User: The target is an Activator of Hsp90 ATPase 1 family protein from Listeria.

Target sequence: MEPEFVKQGDQTIFRMKVRINNGVASCFKLVATTAGLQKWFGELEMGELSATGYLLFHMTETEKIKMPILEFEENAALGFAWDNDAVYFQFVPLSENETQLIFTEEITQVTEHTPRDLAGWTLCLDAFKKAAEGESYTFDKAKFEVLYREYQKKLVDAAS

Starting minibinder: MNINQLAAIFAPAYKLIKRAYEEKLREAGITDEEEIDRIADELYELIKQEKKERYEEEEEEEEQ

Folding the sequences together gives this model.
Amino acid sequence: MEPEFVKQGDQTIFRMKVRINNGVASCFKLVATTAGLQKWFGELEMGELSATGYLLFHMTETEKIKMPILEFEENAALGFAWDNDAVYFQFVPLSENETQLIFTEEITQVTEHTPRDLAGWTLCLDAFKKAAEGESYTFDKAKFEVLYREYQKKLVDAAS
Amino acid sequence: MNINQLAAIFAPAYKLIKRAYEEKLREAGITDEEEIDRIADELYELIKQEKKERYEEEEEEEEQ
Repeated sequence: MEPEFVKQGDQTIFRMKVRINNGVASCFKLVATTAGLQKWFGELEMGELSATGYLLFHMTETEKIKMPILEFEENAALGFAWDNDAVYFQFVPLSENETQLIFTEEITQVTEHTPRDLAGWTLCLDAFKKAAEGESYTFDKAKFEVLYREYQKKLVDAAS
Repeated sequence: MNINQLAAIFAPAYKLIKRAYEEKLREAGITDEEEIDRIADELYELIKQEKKERYEEEEEEEEQ
């Protein structure tokens, strides 16, 4: 499924939908628990899972960045701050054993690095799907470079 | 987590790490924005390299 880029006021919205062969509760745990996060994004830790809670990003062995939770609904939604931006994970059950993950990033300002950021997120979503389906993930450098170039073009087009 | 997953996260993690170092540099009294930008990028690359080396050691241990 192709990513969607939408200009909304001063923000750019990146949205991607991923079909996952697992149930919504299992998929939600991958973003809602430290053990789940470490299967696809090992520098993340769940601090407090609540509407006023937070995640932690492990910057160094001794330094962590606190990221407030912006949206929380058990088995359905988790959103949190990502620097000046926000990322949202939504889980829609398609069946008992199939989930649609909707990933959204609200981007405050597009920068020269933004296409690389989003190519990285896309590959993180690949890793999420693999983890949720009980498979291993391998970094695809060729895909990263293709996505980087495509997102550069799409972000220019969206700004028009 | 293994080295393959690490490569995917470093791109989106750039803004988190760079922002954190920019704040530290400003708190330390550095006011030249071009110097802050350059130093923060350098610190990001150092962290990325250190994490990459750590995970490479972990993969070598698993393959033995």

All structures, and all judgments of whether a change strengthens, weakens or preserves binding, are computed rather than measured. In round 1, how does the binder fare with A11V/I17L?

Reply: It ranks lower than the start, so neither change is kept. Both sit on the binder's first helix. V11 retains the alanine's contacts with target R116 and F144 and adds G120, while L17 lies against target F57 and M59 as the isoleucine did. These contacts do not explain the drop.

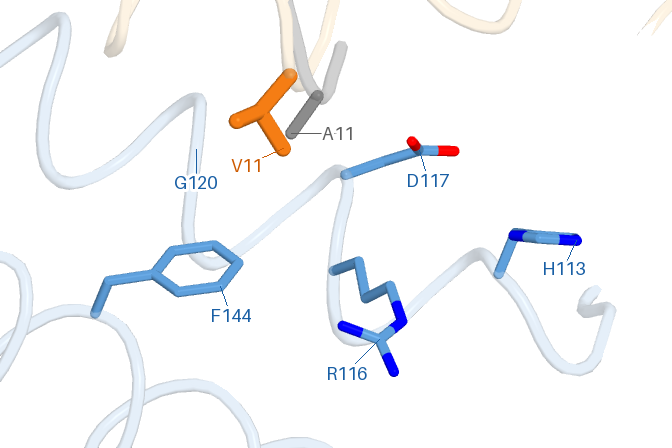
A11V beside target R116, G120 and F144, with the old side chain gray, the new one orange and target residues blue. In every panel, a dashed line is a polar contact in that particular model; a bond that most other predictions lack is treated as absent in the text.

User: What does K51Y/Y55N do in round 2?

Reply: It is predicted to be damaging, and the start stays. On the binder's second helix, Y51 keeps a hydrogen bond to the backbone of target H58 but cannot form the lysine's salt bridge with target E43. N55 gives up the tyrosine's hydrogen bond to that same glutamate, and binder N4, Q5 and I9 also lose contacts. Weaker engagement of E43 is a plausible cause.

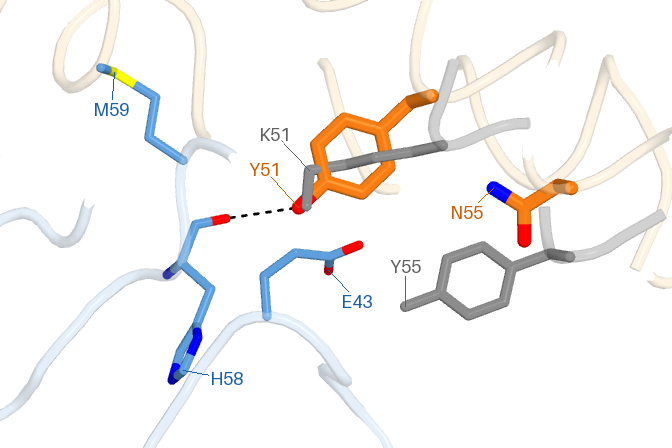
K51Y/Y55N with target E43, H58 and M59.

User: And M1Q/Y21A in round 3?

Reply: This pair outperforms the start in silico and becomes the best design so far. At the binder's N-terminus, M1 rested on target G42, whereas Q1 has no lasting partner. In the first helix, A21 only grazes target M59, which the tyrosine pressed against, and binder I47 now meets M59. Removing the ring may let the second helix settle onto that methionine, though neither change is tested alone.

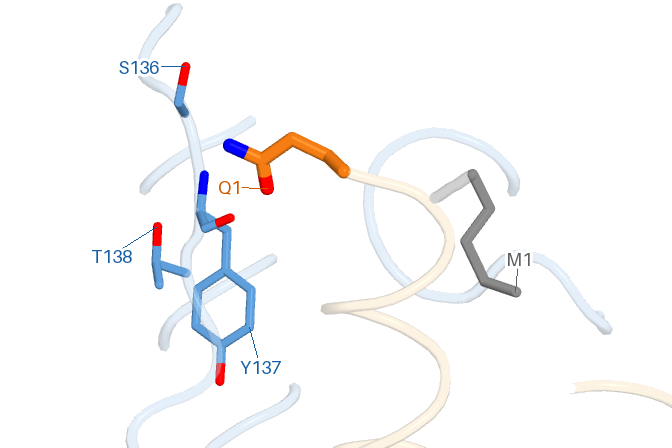
M1Q near target S136, Y137 and T138, with the old binder laid onto the new pose.

User: Round 4 is R54H. What happens?

Reply: It is predicted to be tolerated, without a gain, so R54 stays. In the best design so far, this second-helix arginine only brushes target E43 and E61. Histidine makes no stable contact, but there is probably little to lose.

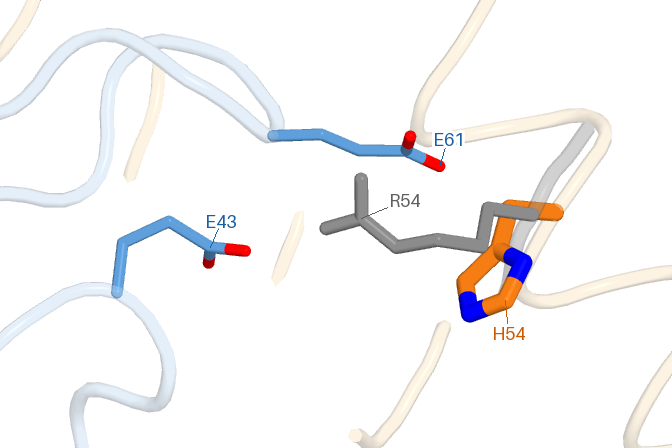
R54H with target E43 and E61.

User: How about L16F/I17Q in round 5?

Reply: That design is expected to be a far weaker binder and is dropped. On the first helix, L16 nestles among target F57, M67, W82 and D83, and I17 covers target F57 and M59. The variant cannot be placed reliably, so its contacts are unknown. A rigid ring and a polar amide may suit this largely hydrophobic patch poorly.

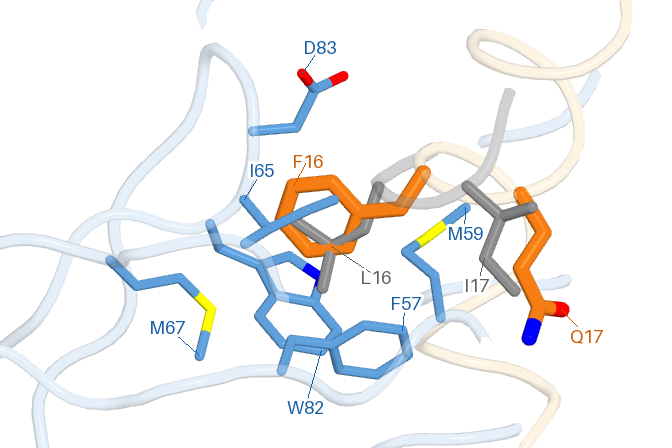
L16F/I17Q with target F57, M59, M67, W82 and D83.

User: What comes of I47M in round 6?

Reply: It underperforms in silico, so I47 remains. From the second helix, the isoleucine touches target M59 and T60. Methionine reaches only M59, and binder I17 loses its own contact with that residue. The branched, less flexible isoleucine may hold this hydrophobic cluster together better.

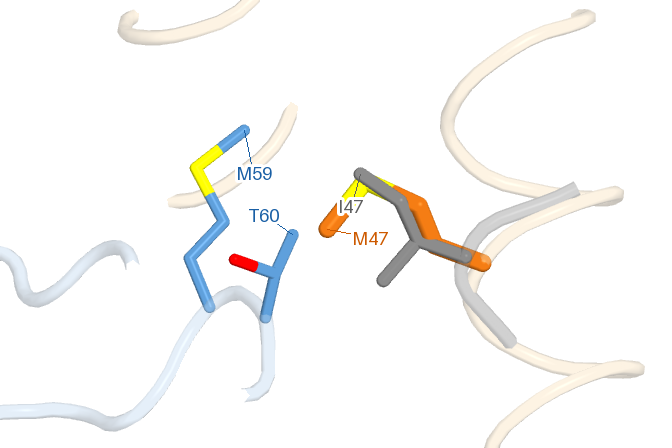
I47M beside target M59 and T60.

User: And N4E/K51R in round 7?

Reply: The pair ranks about level with the best design so far and is not adopted. Early in the first helix, E4 trades the asparagine's packing against target Y137, T138 and F139 for a hydrogen bond to the F139 backbone. R51 preserves the salt bridge with target E43 and the hydrogen bonds to the H58 and M59 backbone, so arginine seems able to do the lysine's polar work.

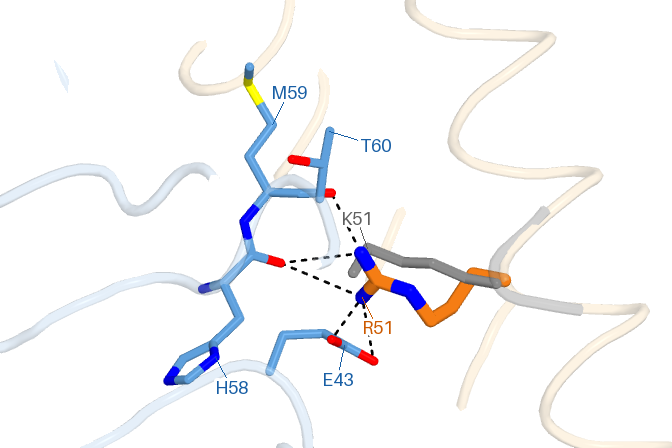
K51R with target E43, H58, M59 and T60.

User: Round 8 brings Q5E/Y14N. How does it do?

Reply: It ranks lower and is set aside. Both changes lie on the first helix. E5 still touches target W40 but loses the hydrogen bond to the K39 backbone, as glutamate lacks glutamine's donor group. N14 loses the tyrosine's contact with target H113. Either loss could be responsible.

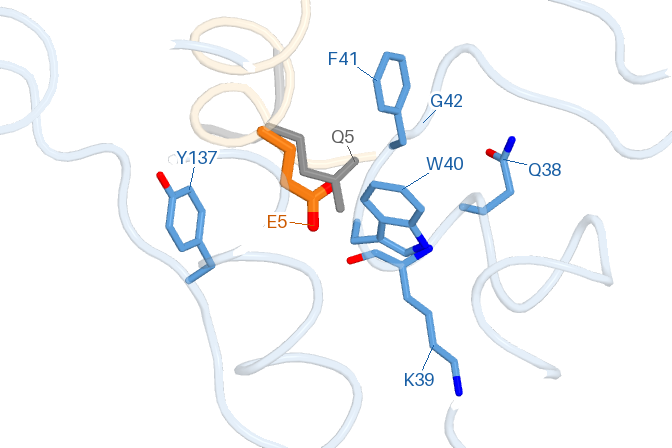
Q5E near target K39, W40 and Y137.

User: What about N4E alone in round 9?

Reply: Predicted binding is essentially unchanged, and N4 stays. The glutamate still lies against target Y137 and T138, while a backbone hydrogen bond replaces the packing at F139. The exchange appears roughly even.

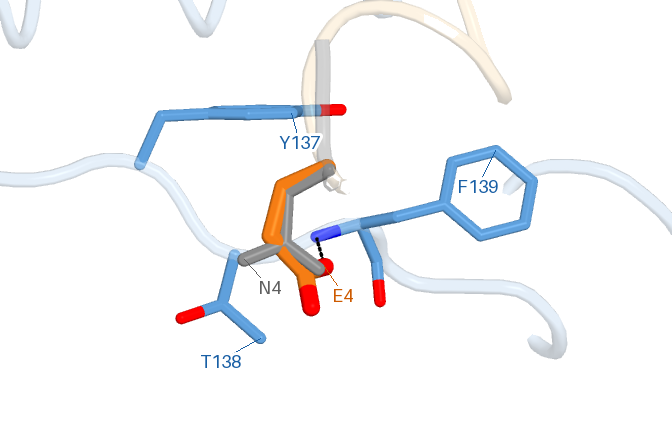
N4E with target Y137, T138 and F139.

User: How does K15R/Y55F fare in round 10?

Reply: It is predicted to be damaging and is discarded. On the first helix, K15 lies along target W82 and D83 and forms salt bridges with D85, E105 and D117. Arginine carries the same charge but engages only D83, suggesting that it fits this acidic site less well. F55, however, also lacks the hydroxyl that bonded to target E43, so the blame cannot be assigned to either change.

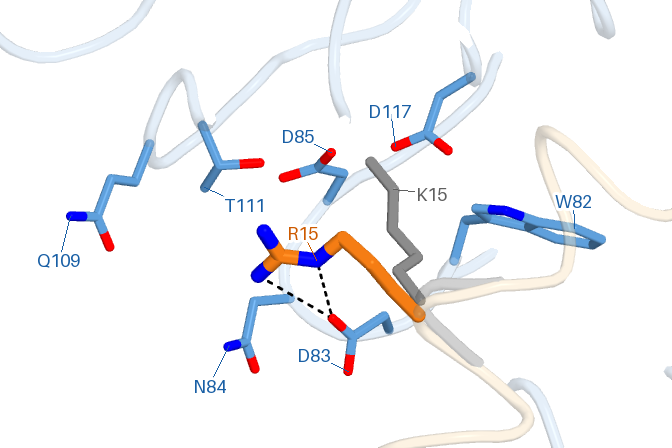
K15R among target W82, D83, D85 and D117.

User: And R19H in round 11?

Reply: It ranks about the same, so R19 is retained. This first-helix position stays against target D83, with a hydrogen bond replacing the salt bridge. A positive charge here seems dispensable.

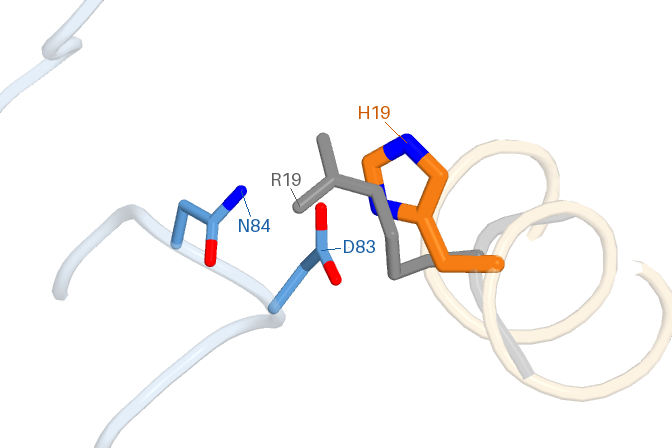
R19H beside target D83 and N84.

User: What does A13M/R19K do in round 12?

Reply: The pair is predicted to be tolerated but is not carried forward. In the first helix, A13 touches target F57, and methionine extends to F41 and E43 as well. K19 stays against target D83 without the salt bridge, and binder A20 loses target I65. The gains and losses may cancel, or each may matter little.

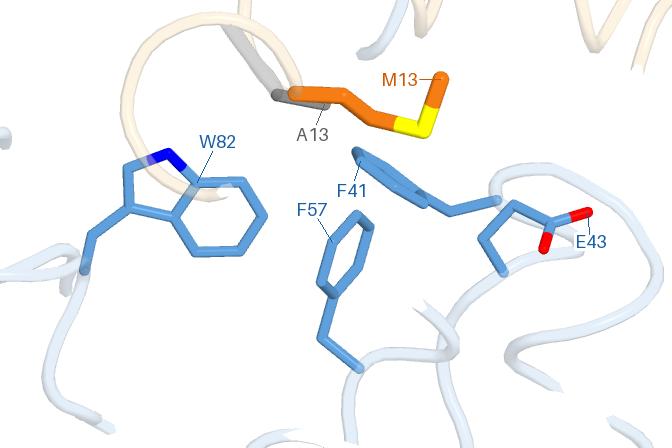
A13M with target F41, E43, F57 and W82.

User: Round 13 is I9T. What is the result?

Reply: It performs comparably in silico, and I9 stays. Threonine preserves this first-helix position's packing against target F41 and C124, and its hydroxyl can hydrogen bond to E43. Binder F10 also meets E43, while binder K51 loses its salt bridge there, so the new contacts may compensate.

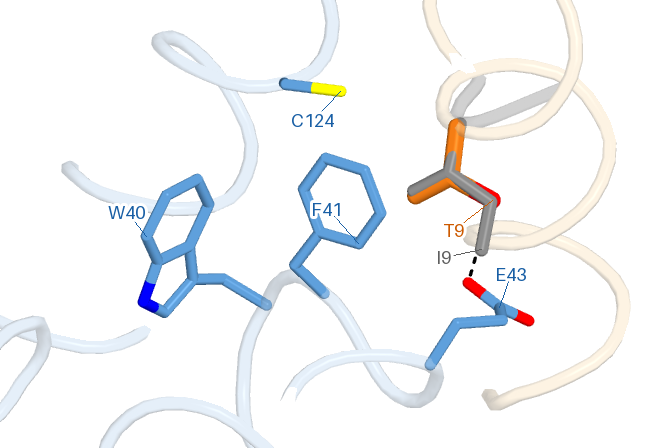
I9T near target F41, E43 and C124.

User: And A7S in round 14?

Reply: It is expected to bind about as well and is not adopted. Serine, nearly as small as alanine, sits against target F139 from the same spot on the first helix. Binder K15 loses its salt bridge with target D117 at no evident cost.

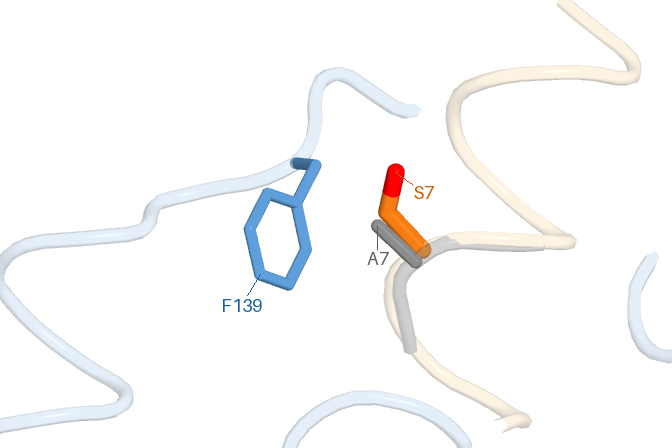
A7S beside target F139.

User: How does L16W do in round 15?

Reply: It ranks far lower, so L16 remains. Tryptophan keeps the leucine's contacts with target F57, M67, W82 and D83 and adds I65, which binder A20 loses. Those contacts alone do not explain so large a fall. Together with the earlier pair containing L16F, the result suggests that this pocket accommodates leucine much better than a bulky aromatic ring.

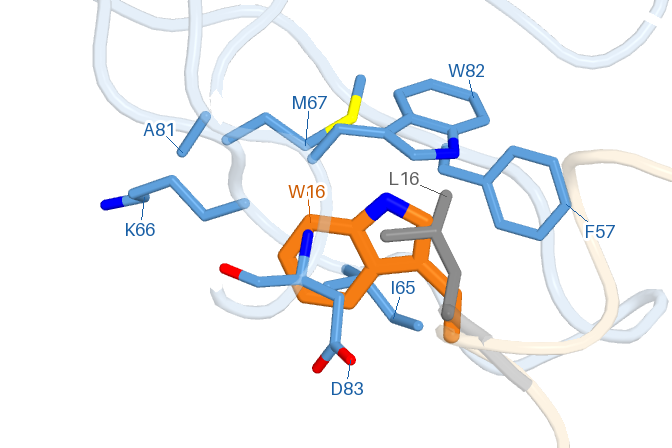
L16W among target F57, I65, M67, W82 and D83.

User: What about P12A in round 16?

Reply: It is predicted to be advantageous and joins M1Q/Y21A in the best design so far. Like proline, A12 fits against target G120 and W121 and hydrogen bonds through its backbone to W82. Binder Q5, A8 and A13 gain contacts with target Y137, F139 and W82, respectively, although binder K15 loses W82 and its salt bridges with E105 and D117. Alanine restores the backbone NH that proline lacks, which may let the first helix sit more regularly without adding bulk.

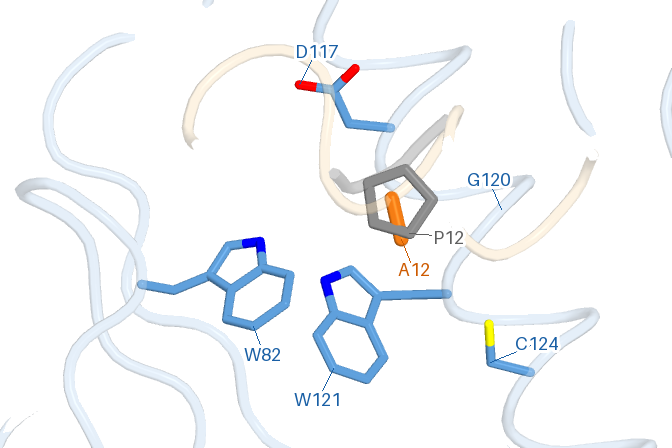
P12A with target W82, G120 and W121.

User: Round 17 is A12Q/Y14S. What happens?

Reply: It underperforms in silico, and both changes are dropped. Q12 reaches target F41, W82 and D117 and keeps G120, but it leaves W121, and its backbone hydrogen bond shifts from W82 to H113. S14 still hydrogen bonds to target H113 but lacks the ring's packing. Binder A7 and A11 also lose target F139 and F144, respectively. Crowding at binder position 12, the missing ring or both could account for this.

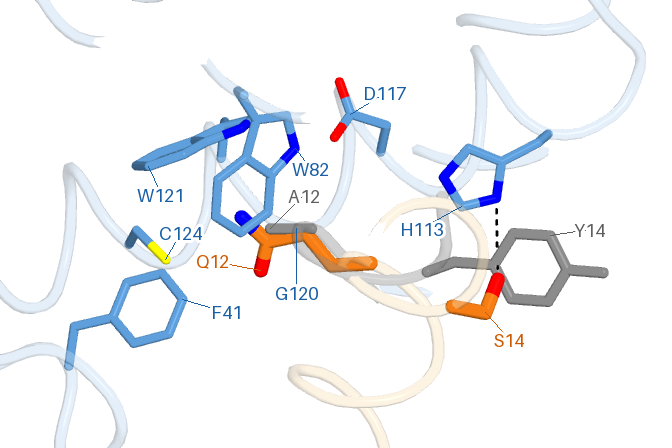
A12Q/Y14S with target F41, W82, H113, D117, G120 and W121.

User: And N4E/R54M in round 18?

Reply: The ranking hardly moves, so neither is kept. E4 stays on target T138 and again bonds to the F139 backbone, while binder A8 loses its contact with F139. M54 has no regular partner, but the arginine only skimmed target E61. Both positions appear permissive.

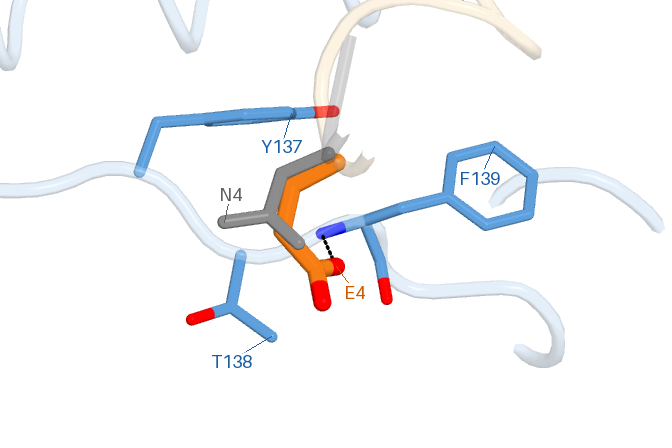
N4E near target Y137, T138 and F139.

User: What does I30L/E58L do in round 19?

Reply: It is predicted to be tolerated, leaving the best design so far unchanged. Binder position 30 lies in the loop and position 58 in the second helix. Neither holds a target contact before or after, which probably explains the neutral result.

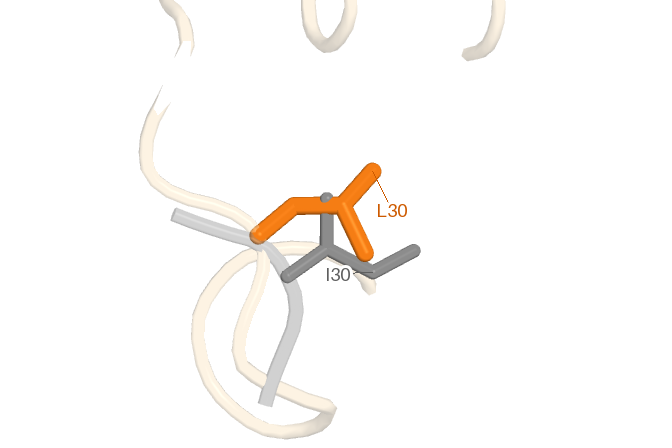
I30L, with no target residue close enough to be drawn.

User: Which design is best overall?

Reply: The one carrying M1Q/P12A/Y21A. It ranks far higher than the start, and its interface is predicted with confidence.

Its sequence is: QNINQLAAIFAAAYKLIKRAAEEKLREAGITDEEEIDRIADELYELIKQEKKERYEEEEEEEEQ

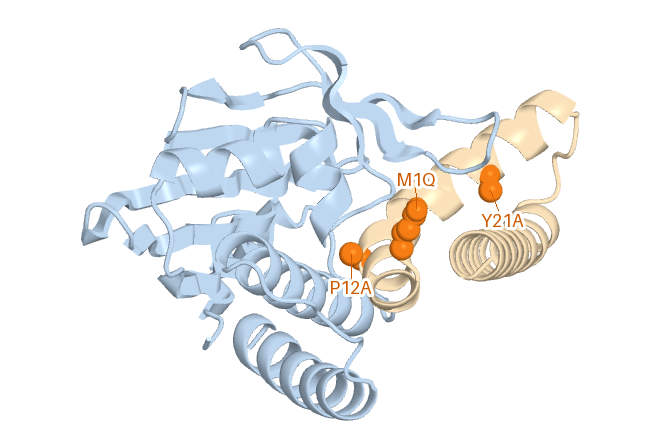
The whole final complex, with the target pale blue, the binder pale orange and the side chains of M1Q/P12A/Y21A as orange spheres.

User: What does this target want from a binder?

Reply: The predictions favor a first helix that presents small side chains to the target. Binder A7, A8 and A11 lie against a surface formed by target R116, L123, F139 and F144. At binder position 12, facing target G120 and W121, alanine is preferred to proline. Further along, aliphatic side chains suit the hydrophobic patch: binder L16 against target F57, I65 and W82, and binder I17, A20 and I47 around target M59. Alanine at binder position 21 is favored too, though only tested together with M1Q.

Around this core, the predictions favor keeping binder Q5 by target W40, the ring of Y14 on target H113, and K15 near target D83 and D85. Target E43 is well served by a positive side chain at binder position 51 and the hydroxyl of Y55. These preferences are less certain because they come from paired changes. Binder positions 4, 7, 9, 13, 19, 30, 54 and 58 accept the substitutions tried without a predicted gain.

Above all, the predictions argue against a large aromatic residue at binder position 16. They also disfavor methionine at 47 and, more tentatively, glutamine at 12. In the modelled pockets at 12 and 16, a compact side chain appears to serve better than a larger one that touches more of the target.